# An antibody Fv against a MIP18 family-like protein

The surface covered by this antibody Fv spans a helix, neighbouring strands and nearby loops of a MIP18 family-like domain-containing protein from Pseudomonadota. All structures here are predictions, and the binding outcomes are computed from them, not measured.

Target: MIRAEAMSEPENATVCDSIRDALRMIIDPELGRNIVDLGLIYDVSVEDGGIAHVTMTTTTKGCPASEYLKEAVRNCVWYVPGVEYAEVRLTYEPAWTPDMMAG

Starting Fv: VH: EVQLVESGGGLVQPGGSLRLSCAASGFTLGDYRIHWVRQAPGKGLEWVAYILLVKDRTSYADSVKGRFTISADTSKNTAYLQMNSLRAEDTAVYYCARLPDYGPHPEDLKSSYWGQGTLVTVSS VL: DIQMTQSPSSLSASVGDRVTITCRASQSTSNNLAWYQQKPGKAPKLLIYSDDKLKSGVPSRFSGSRSGTDFTLTISSLQPEDFATYYCQQPGSYGRVTFGQGTKVEIK

In silico complex, binder last:
Amino acid sequence: MIRAEAMSEPENATVCDSIRDALRMIIDPELGRNIVDLGLIYDVSVEDGGIAHVTMTTTTKGCPASEYLKEAVRNCVWYVPGVEYAEVRLTYEPAWTPDMMAG
Amino acid sequence: EVQLVESGGGLVQPGGSLRLSCAASGFTLGDYRIHWVRQAPGKGLEWVAYILLVKDRTSYADSVKGRFTISADTSKNTAYLQMNSLRAEDTAVYYCARLPDYGPHPEDLKSSYWGQGTLVTVSS
Amino acid sequence: DIQMTQSPSSLSASVGDRVTITCRASQSTSNNLAWYQQKPGKAPKLLIYSDDKLKSGVPSRFSGSRSGTDFTLTISSLQPEDFATYYCQQPGSYGRVTFGQGTKVEIK
């Protein structure tokens, strides 16, 4: 009983690293820097079966760009090897501050 | 407009082969799971197989594994179902479809696009 | 693979009746169960996605709900055009799809 789609699962920690790397390609249109370095990605986790969970924020609450950025993140994460589904949660708890940026 | 059009159905003897085509328009076929779903006369829906080219993945129902092969040609935006060693129980209307499923976009969970179906009859 | 057990297999009801159809998944699932209506000679039509979300253009008399691994499609006031067969559909692990066996709704 061998299936053509049978495959080894990548390590979840490795997939999380790949997700963060991929998300650095997304540039915040307000500040012109990638969203990981801006501290807009609050959490990344992957559960068995390749279900990725990303918690994110934006620099400005409630504008139409917020939903567009959320969708860009979901699309980007879905294409990461080892990801079968990307659930992205937008939150403002805590609200983003410039102190969250990386140096 | 998103459309899926099946073709290639017909009458074939047990043990024979047939190739079905699913021509897609209005979207890039390789970015989505393209499913084949069949329905025997008077019976329910049975999932058969899918292809997801962008992740180099195929999957098959146990009932067809080893006999059916799904493939796609991106230049023609078309998926194919090669059916070998056909049996009487493979007689059905075959649909190709995009189903509500996980995908790169949140609207994929509410996407449902079906072709008109193509009839395959396996009979002596 | 996830098995879906759908019940009843058929029912008869009068216009205006409340109709309830259930599916049970063999194991815990994500929030992505779909419900379809199929009329003879036609491809299935999506009614409900993500367990309880109504597809655009579907009448509000249709609703879906979930309790654990039990899923319910409800037609609050059956209409003559609701004569059809109904299926639940669950994407499984890595996109492997399972359909319920179907429920034929006949209007008296």
């Amino acid at each position: 009983m061998i299936r053509a789609e049978a495959m080894s699962e990548p390590e979840n920690a490795t997939v999380c690293d790949s997700i963060r790397d991929a998300l650095r390609m997304i540039i915040d249109p307000e500040l012109g820097r990638n969203i990981v370095d801006l501290g807009l990605i609050y959490d990344v986790s992957v559960e068995d079966g390749g279900i990725a969970h990303v918690t994110m924020t934006t620099t400005t609450k409630g504008c139409p760009a917020s939903e567009y950025l959320k969708e860009a993140v979901r699309n980007c994460v879905w294409y990461v090897p080892g990801v079968e589904y990307a659930e992205v949660r937008l939150t403002y708890e805590p609200a983003w501050t410039p102190d969250m940026m990386a140096g | 407009e998103v459309q899926l059009v099946e073709s290639g159905g017909g009458l074939v003897q047990p043990g024979g082969s047939l190739r079905l085509s699913c021509a897609a328009s209005g979207f890039t076929l390789g970015d989505y799971r393209i499913h084949w779903v069949r329905q025997a006369p008077g019976k329910g829906l049975e999932w058969v197989a899918y292809i997801l080219l962008v992740k180099d993945r195929t999957s098959y129902a146990d009932s067809v594994k080893g006999r059916f092969t799904i493939s796609a040609d991106t230049s023609k935006n078309t998926a194919y179902l090669q059916m070998n060693s056909l049996r009487a129980e493979d007689t059905a209307v075959y649909y190709c479809a995009r189903l509500p499923d996980y995908g790169p976009h949140p609207e994929d969970l509410k996407s449902s696009y079906w072709g008109q179906g193509t009839l395959v009859t396996v009979s002596s | 693979d996830i098995q879906m057990t759908q019940s009843p297999s058929s029912l008869s009801a009068s216009v205006g009746d409340r109709v309830t159809i259930t599916c049970r998944a063999s194991q815990s699932t994500s929030n992505n169960l779909a419900w379809y209506q199929q009329k003879p000679g036609k491809a299935p039509k999506l009614l409900i996605y993500s367990d309880d979300k109504l597809k655009s253009g579907v009448p509000s008399r249709f609703s879906g709900s979930r309790s654990g691994t039990d899923f319910t499609l409800t037609i609050s006031s059956l209409q003559p055009e609701d004569f059809a067969t109904y299926y639940c559909q669950q994407p499984g692990s890595y996109g492997r799809v399972t359909f319920g066996q179907g429920t034929k709704v006949e209007i008296k």

Residues are numbered sequentially along each chain, not by an antibody scheme. At the start, heavy-chain CDR-H2 and CDR-H3 meet the target's helix around Trp78, heavy-chain Arg33 and Arg57 pair with target Glu84, and light-chain CDR-L3 reaches target Glu5 and Glu84. Each round is compared with the template, the best design so far.

Round 1. Heavy-chain p.Asp31Asn alters a CDR-H1 residue that only grazes target Trp78 and Tyr79. The change is predicted to be neutral and is not kept. Asparagine still just brushes target Trp78, so the charge at this peripheral position seems to matter little.

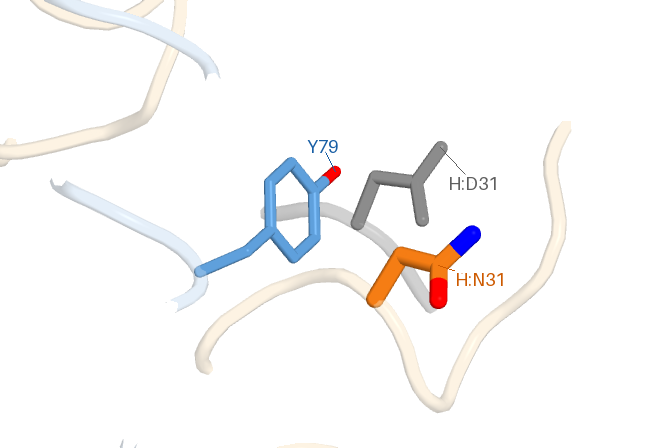
Heavy-chain p.Asp31Asn near target Tyr79, with the old side chain gray, the new one orange and target residues blue, as in all close-ups. The close-ups each come from a single predicted structure, whose polar contacts are dashed; only those that persist from model to model count as bonds in the text.

Round 2. Light-chain p.Asn31Phe replaces a CDR-L1 residue with no consistent target contact. Predicted affinity increases, and this design becomes the template. The phenyl ring rests on Ile51 in a target strand, probably adding hydrophobic burial that asparagine cannot supply. Heavy-chain Tyr102 also gains a backbone hydrogen bond to target Trp78.

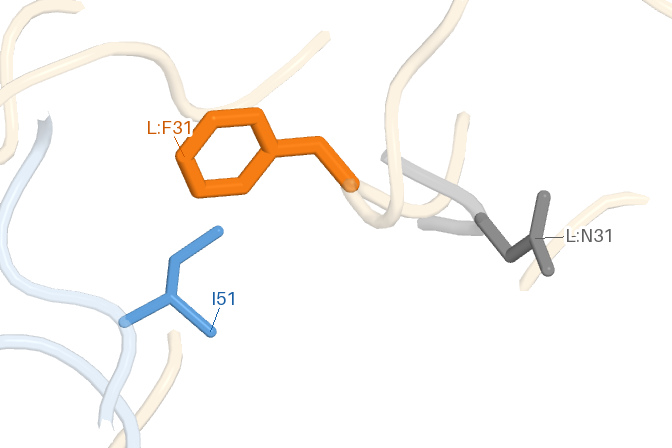
Light-chain p.Asn31Phe with target Ile51.

Round 3. Heavy-chain p.Thr58Leu/p.Pro104Leu combines a CDR-H2 residue that skims target Glu5 with a CDR-H3 proline lying against target Asn75 and Trp78. Predicted binding is about the same, so the template stays. Heavy-chain Leu58 meets target Ile2 and Ala4, while heavy-chain Leu104 keeps the proline's packing and adds a backbone hydrogen bond to target Arg74. The extra contacts bring no net gain, though the two effects could offset each other.

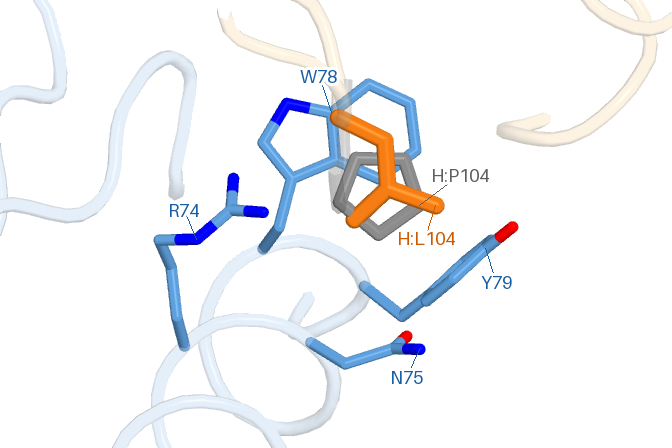
Heavy-chain p.Pro104Leu with target Arg74, Asn75, Trp78 and Tyr79.

Round 4. Heavy-chain p.Arg33Ile/p.Gly103Asn changes the CDR-H1 arginine that forms a salt bridge with target Glu84 and a CDR-H3 glycine at the edge of target Trp78. The predicted effect is strongly negative, and both changes are dropped. The Fv cannot be placed reliably. Losing the charge pair or crowding the glycine's position could each be responsible.

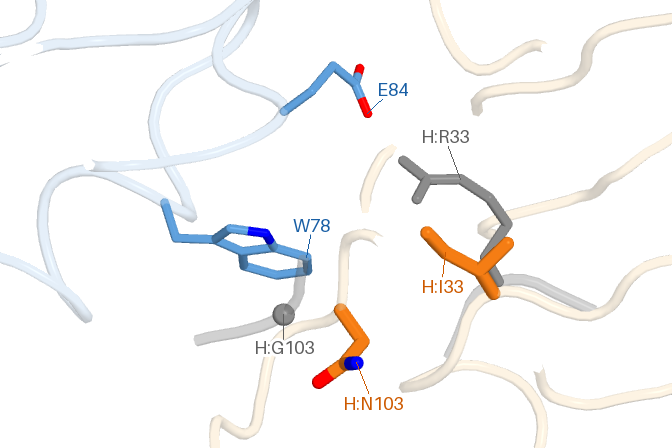
Heavy-chain p.Arg33Ile/p.Gly103Asn laid onto the earlier design's pose, with target Trp78 and Glu84.

Round 5. Heavy-chain p.Lys55Tyr replaces a CDR-H2 lysine that lies against target Trp78 and hydrogen-bonds to the backbone of target Trp78 and Val83. The variant is predicted to bind far worse and is set aside. Its pose is uncertain. Lysine's ammonium group suits the carbonyl oxygens exposed where a helix ends, and a rigid phenol probably cannot serve them in the same way.

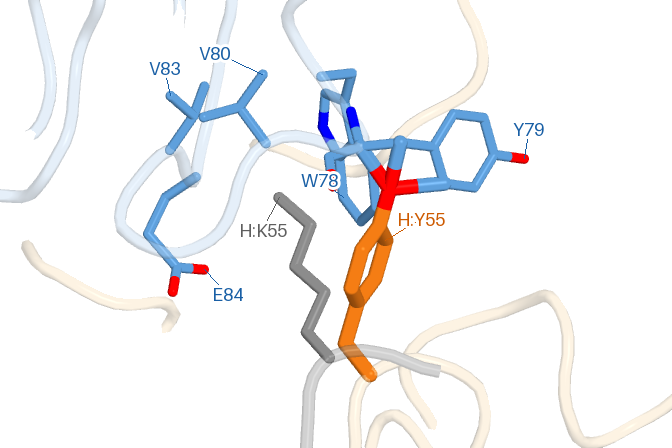
Heavy-chain p.Lys55Tyr with target Trp78, Tyr79, Val80, Val83 and Glu84.

Round 6. Heavy-chain p.Gly103Pro acts on the CDR-H3 glycine that lightly touches target Trp78. Predicted affinity decreases, and the glycine stays. No dependable pose emerges. Proline restricts backbone angles and removes the amide hydrogen, either of which may disturb the loop.

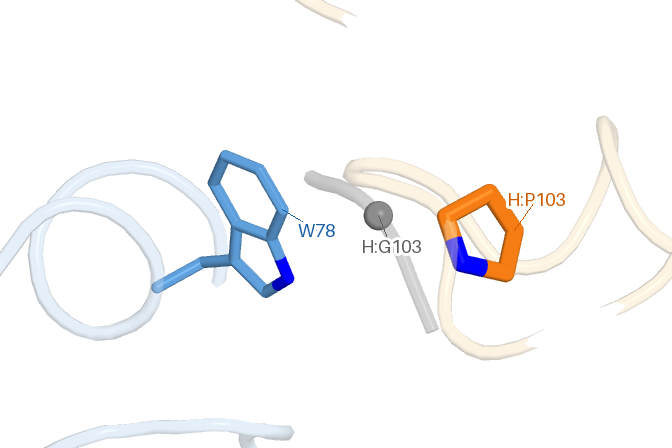
Heavy-chain p.Gly103Pro with target Trp78.

Round 7. Heavy-chain p.Gly103Phe puts an aromatic ring at the same position beside target Trp78. This is a much poorer predicted binder, so the template stands. The docking is again uncertain. Taken with the proline result, this suggests that the loop needs glycine's small size or backbone freedom.

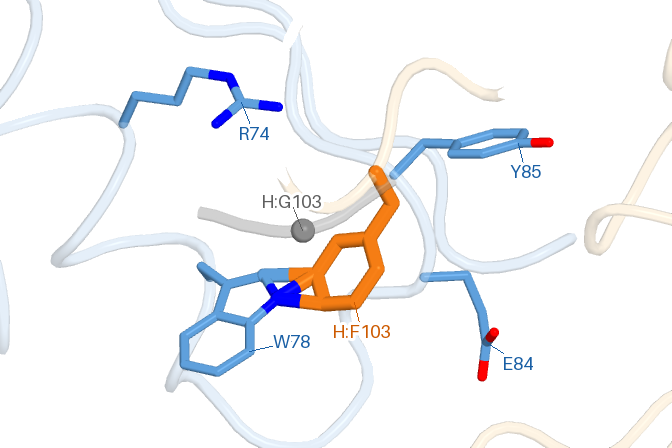
Heavy-chain p.Gly103Phe with target Arg74, Trp78, Glu84 and Tyr85.

Round 8. Heavy-chain p.Pro106Glu replaces a CDR-H3 proline in marginal contact with target Glu71. The predicted effect is strongly positive, and the change is carried forward. The glutamate forms a salt bridge with target Lys70 and a backbone hydrogen bond to target Glu71. The pose shifts, giving heavy-chain Tyr102 a backbone-to-backbone hydrogen bond with target Ala86 and heavy-chain Gly103 a backbone hydrogen bond to target Arg74. These gains apparently outweigh the like charges of nearby target Glu67 and Glu71.

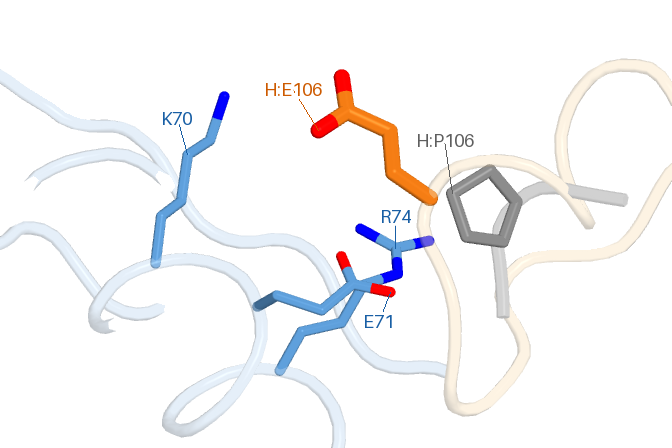
Heavy-chain p.Pro106Glu with target Lys70, Glu71 and Arg74.

Round 9. Heavy-chain p.Lys55Thr shortens the side chain that reaches the backbone of target Trp78 and Val83. The change is predicted to be highly deleterious and is discarded. The model gives no trustworthy pose. Threonine can donate a hydrogen bond, but like tyrosine it lacks the flexible reach and positive charge that this site seems to need.

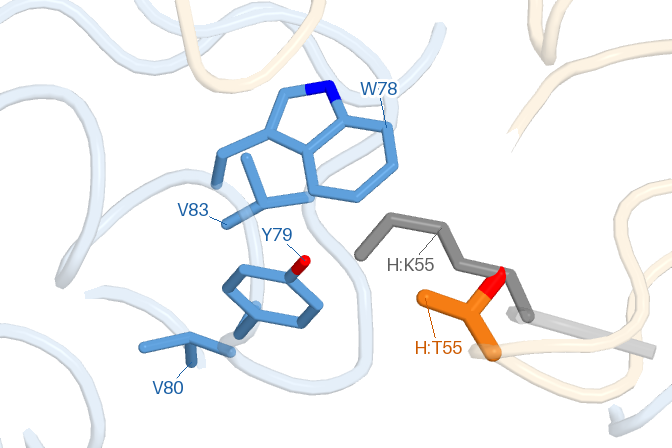
Heavy-chain p.Lys55Thr with target Trp78, Tyr79, Val80 and Val83.

Round 10. Heavy-chain p.Pro104Arg replaces the proline that sits against target Asn75 and Trp78 and now shares a backbone hydrogen bond with that asparagine. Predicted affinity decreases sharply, so proline remains. Arginine hydrogen-bonds to target Asn75 and Tyr79, but heavy-chain Gly103 and His105 lose their backbone bonds to target Arg74. Since leucine is tolerated in round 3, albeit in a paired change on an earlier template, arginine's length or charge may be what unsettles the loop.

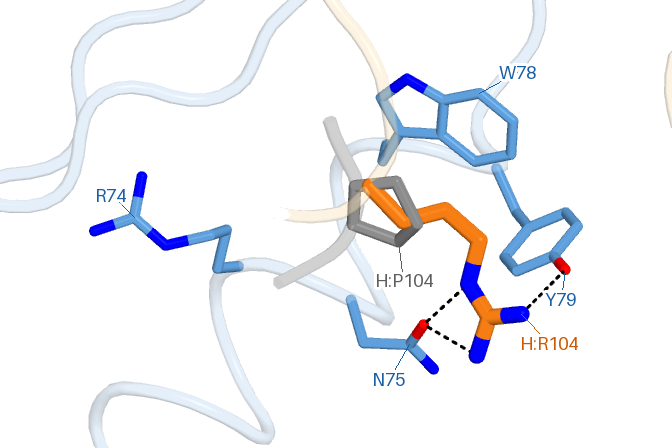
Heavy-chain p.Pro104Arg with target Arg74, Asn75, Trp78 and Tyr79.

Round 11. Heavy-chain p.Glu106Ile exchanges the partner of target Lys70 for a branched hydrophobic residue. The design is predicted to bind much worse and is not adopted. The backbone bond to target Glu71 survives, but the salt bridge goes, along with hydrogen bonds from heavy-chain Pro104 and His105 to the helix. The carboxylate thus appears to help hold this whole stretch in place.

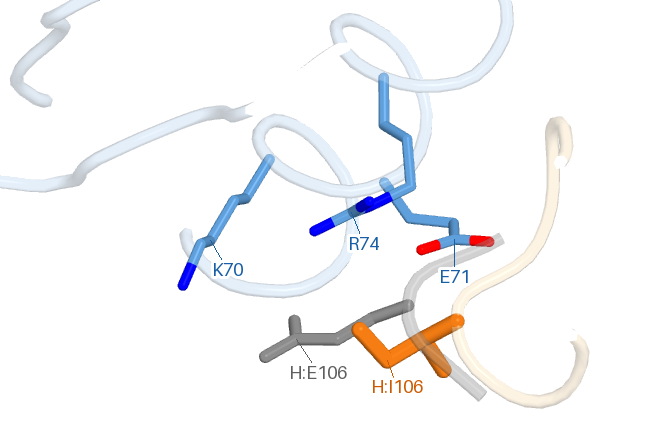
Heavy-chain p.Glu106Ile with target Lys70, Glu71 and Arg74.

Round 12. Heavy-chain p.Arg57Ser changes the CDR-H2 arginine that is salt-bridged to target Glu84. This is a better predicted binder and becomes the template. Serine hydrogen-bonds to the same glutamate, heavy-chain Lys55 gains a bond to the backbone of target Val80, and heavy-chain Arg33 settles against target Tyr85, although CDR-H3 loses some backbone bonds. With heavy-chain Arg33 already pairing with the glutamate, a smaller neighbour may relieve crowding among positive side chains.

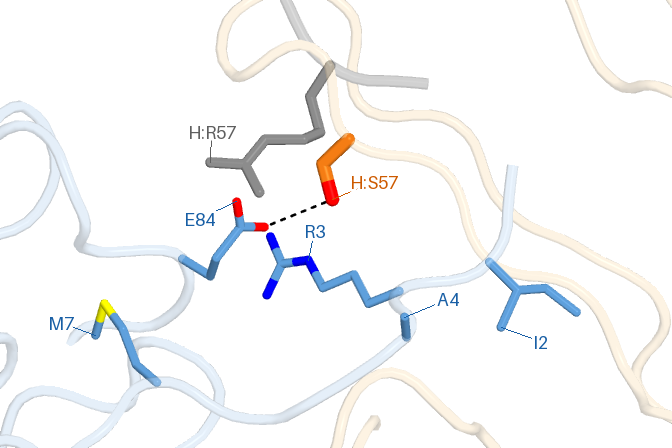
Heavy-chain p.Arg57Ser with target Ile2, Arg3, Ala4, Met7 and Glu84.

Round 13. Heavy-chain p.Lys55Trp/p.Tyr102Asn alters the lysine bonded to the backbone of target Trp78, Val80 and Val83, and the CDR-H3 tyrosine lying along target Tyr85, Ala86 and Glu87. The predicted effect is strongly negative, and neither change is kept. No reliable binding mode is found. Rounds 5 and 9 make the lysine's loss a plausible cause, but this pair cannot separate the two effects.

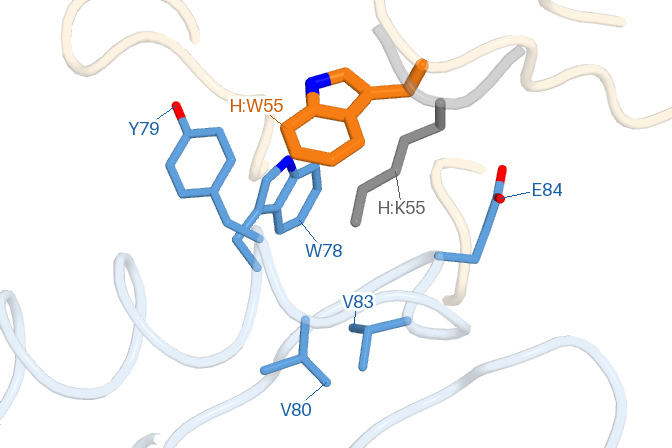
Heavy-chain p.Lys55Trp with target Trp78, Tyr79, Val80, Val83 and Glu84.

Round 14. Heavy-chain p.Tyr102Asp replaces the tyrosine that covers target Tyr85 to Glu87 and pairs with the backbone of target Ala86. The change is predicted to be neutral, leaving the template as it is. Aspartate gives up those contacts and only brushes target Trp78. Meanwhile heavy-chain Gly103 regains its bond to target Arg74, and heavy-chain Val54 and Pro104 meet target Tyr79. Contacts with the helix may compensate for those lost on the strand.

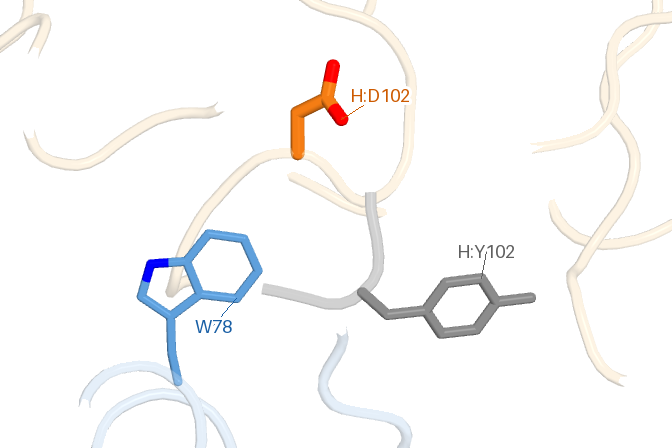
Heavy-chain p.Tyr102Asp with target Trp78, the old binder laid onto the new pose.

Round 15. Heavy-chain p.Glu106Phe replaces the glutamate that now forms salt bridges with both target Lys70 and Arg74. Predicted affinity decreases steeply, and glutamate is retained. The ring lies against target Lys70, Glu71, Arg74 and Val88 but offers no countercharge. As with isoleucine, a nonpolar side chain seems a poor substitute for ion pairing.

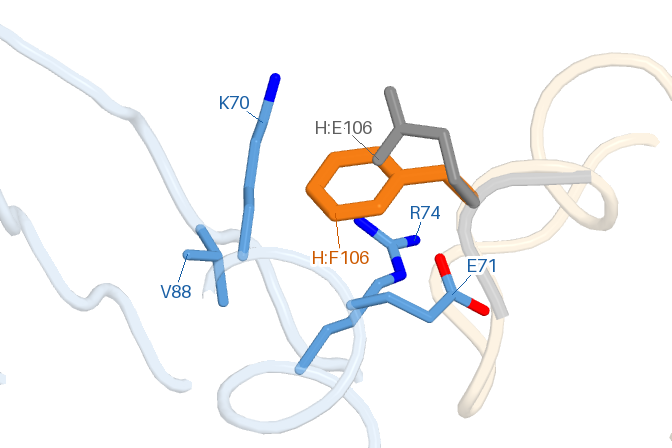
Heavy-chain p.Glu106Phe with target Lys70, Glu71, Arg74 and Val88.

Round 16. Heavy-chain p.Tyr102Asp/p.Leu109Val changes the tyrosine along target Tyr85 to Glu87 and a CDR-H3 leucine that scarcely meets target Arg74. The pair is predicted to be beneficial and enters the template. Heavy-chain Asp102 rests on target Tyr85, heavy-chain Val109 fits against target Arg74, and heavy-chain Arg33 gains a hydrogen bond to target Tyr85. Heavy-chain Glu106 loses its salt bridge to target Arg74. Because aspartate alone is neutral on the same template, the gain probably comes from valine, either by itself or in combination.

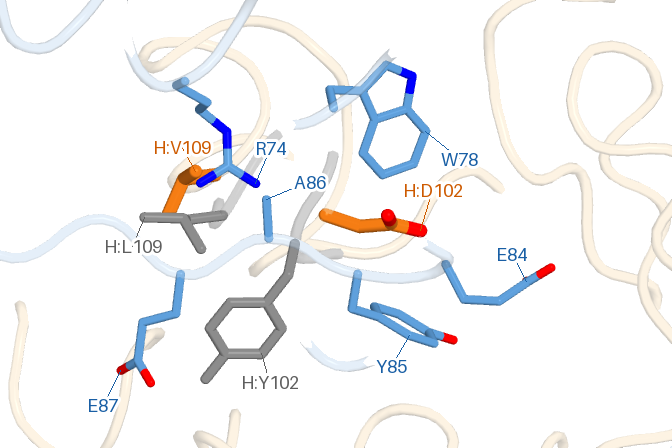
Heavy-chain p.Tyr102Asp/p.Leu109Val with target Arg74, Trp78 and Glu84 to Glu87.

Round 17. Heavy-chain p.Asp31Val/p.Asp102Tyr alters the aspartate at the fringe of target Trp78 and Tyr79 and the one resting on target Tyr85. The result is a far poorer predicted binder, so both aspartates stay. Valine finds no lasting contact, and tyrosine recovers its strand contacts. However, heavy-chain Pro104 loses its backbone bonds to target Asn75, and heavy-chain Arg33 its hydrogen bond to target Tyr85. Those losses may explain the drop, but neither change can be singled out.

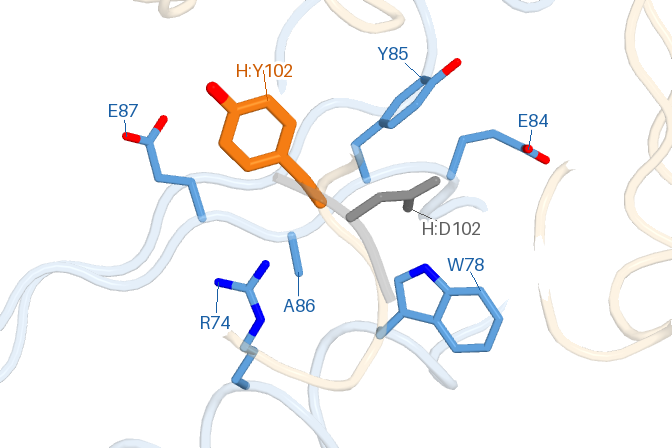
Heavy-chain p.Asp102Tyr with target Arg74, Trp78 and Glu84 to Glu87.

Round 18. Heavy-chain p.His105Asn replaces a CDR-H3 histidine that lies against target Glu71 and hydrogen-bonds to it. The predicted effect is negative, and histidine is kept. Asparagine bonds to target Arg74 and Asn75 instead, while heavy-chain Glu106 comes close to the like charge of target Glu71. Histidine may help the loop accommodate that acidic residue.

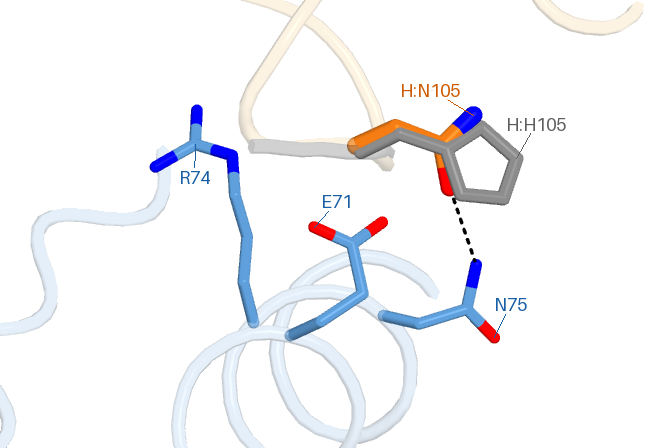
Heavy-chain p.His105Asn with target Glu71, Arg74 and Asn75.

The best design overall is the template from round 16, which carries light-chain p.Asn31Phe and heavy-chain p.Arg57Ser/p.Tyr102Asp/p.Pro106Glu/p.Leu109Val. It is predicted to bind far better than the starting Fv, with a confidently modelled interface.

Final Fv: VH: EVQLVESGGGLVQPGGSLRLSCAASGFTLGDYRIHWVRQAPGKGLEWVAYILLVKDSTSYADSVKGRFTISADTSKNTAYLQMNSLRAEDTAVYYCARLPDDGPHEEDVKSSYWGQGTLVTVSS VL: DIQMTQSPSSLSASVGDRVTITCRASQSTSFNLAWYQQKPGKAPKLLIYSDDKLKSGVPSRFSGSRSGTDFTLTISSLQPEDFATYYCQQPGSYGRVTFGQGTKVEIK

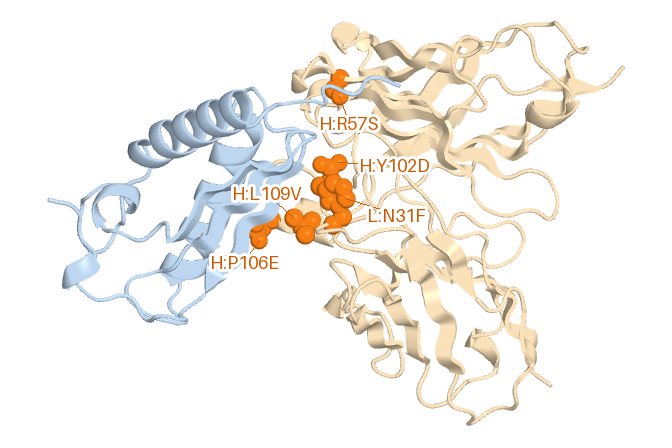
The whole final complex, with the target pale blue, the binder pale orange and the side chains that differ from the start as orange spheres.

Along the target's helix, the predictions favor an acidic heavy-chain residue 106 opposite target Lys70, histidine at heavy-chain 105 against target Glu71, and a compact Gly103–Pro104 heavy-chain segment whose backbone bonds to target Arg74 and Asn75. Heavy-chain Val109 beside target Arg74 is favored together with heavy-chain Asp102. At the helix's end, they favor heavy-chain Lys55, donating hydrogen bonds to the backbone of target Trp78, Val80 and Val83.

Target Glu84 is best served in these models by heavy-chain Arg33, which is never changed on its own, with a small polar residue at heavy-chain 57. An aromatic at light-chain 31 suits target Ile51.

The predictions argue against replacing heavy-chain Lys55 or Gly103, putting arginine at heavy-chain 104 or asparagine at heavy-chain 105, and making heavy-chain 106 hydrophobic. New contacts appear to offer little when they cost the hydrogen bonds and charge pairing that hold CDR-H3 against the helix.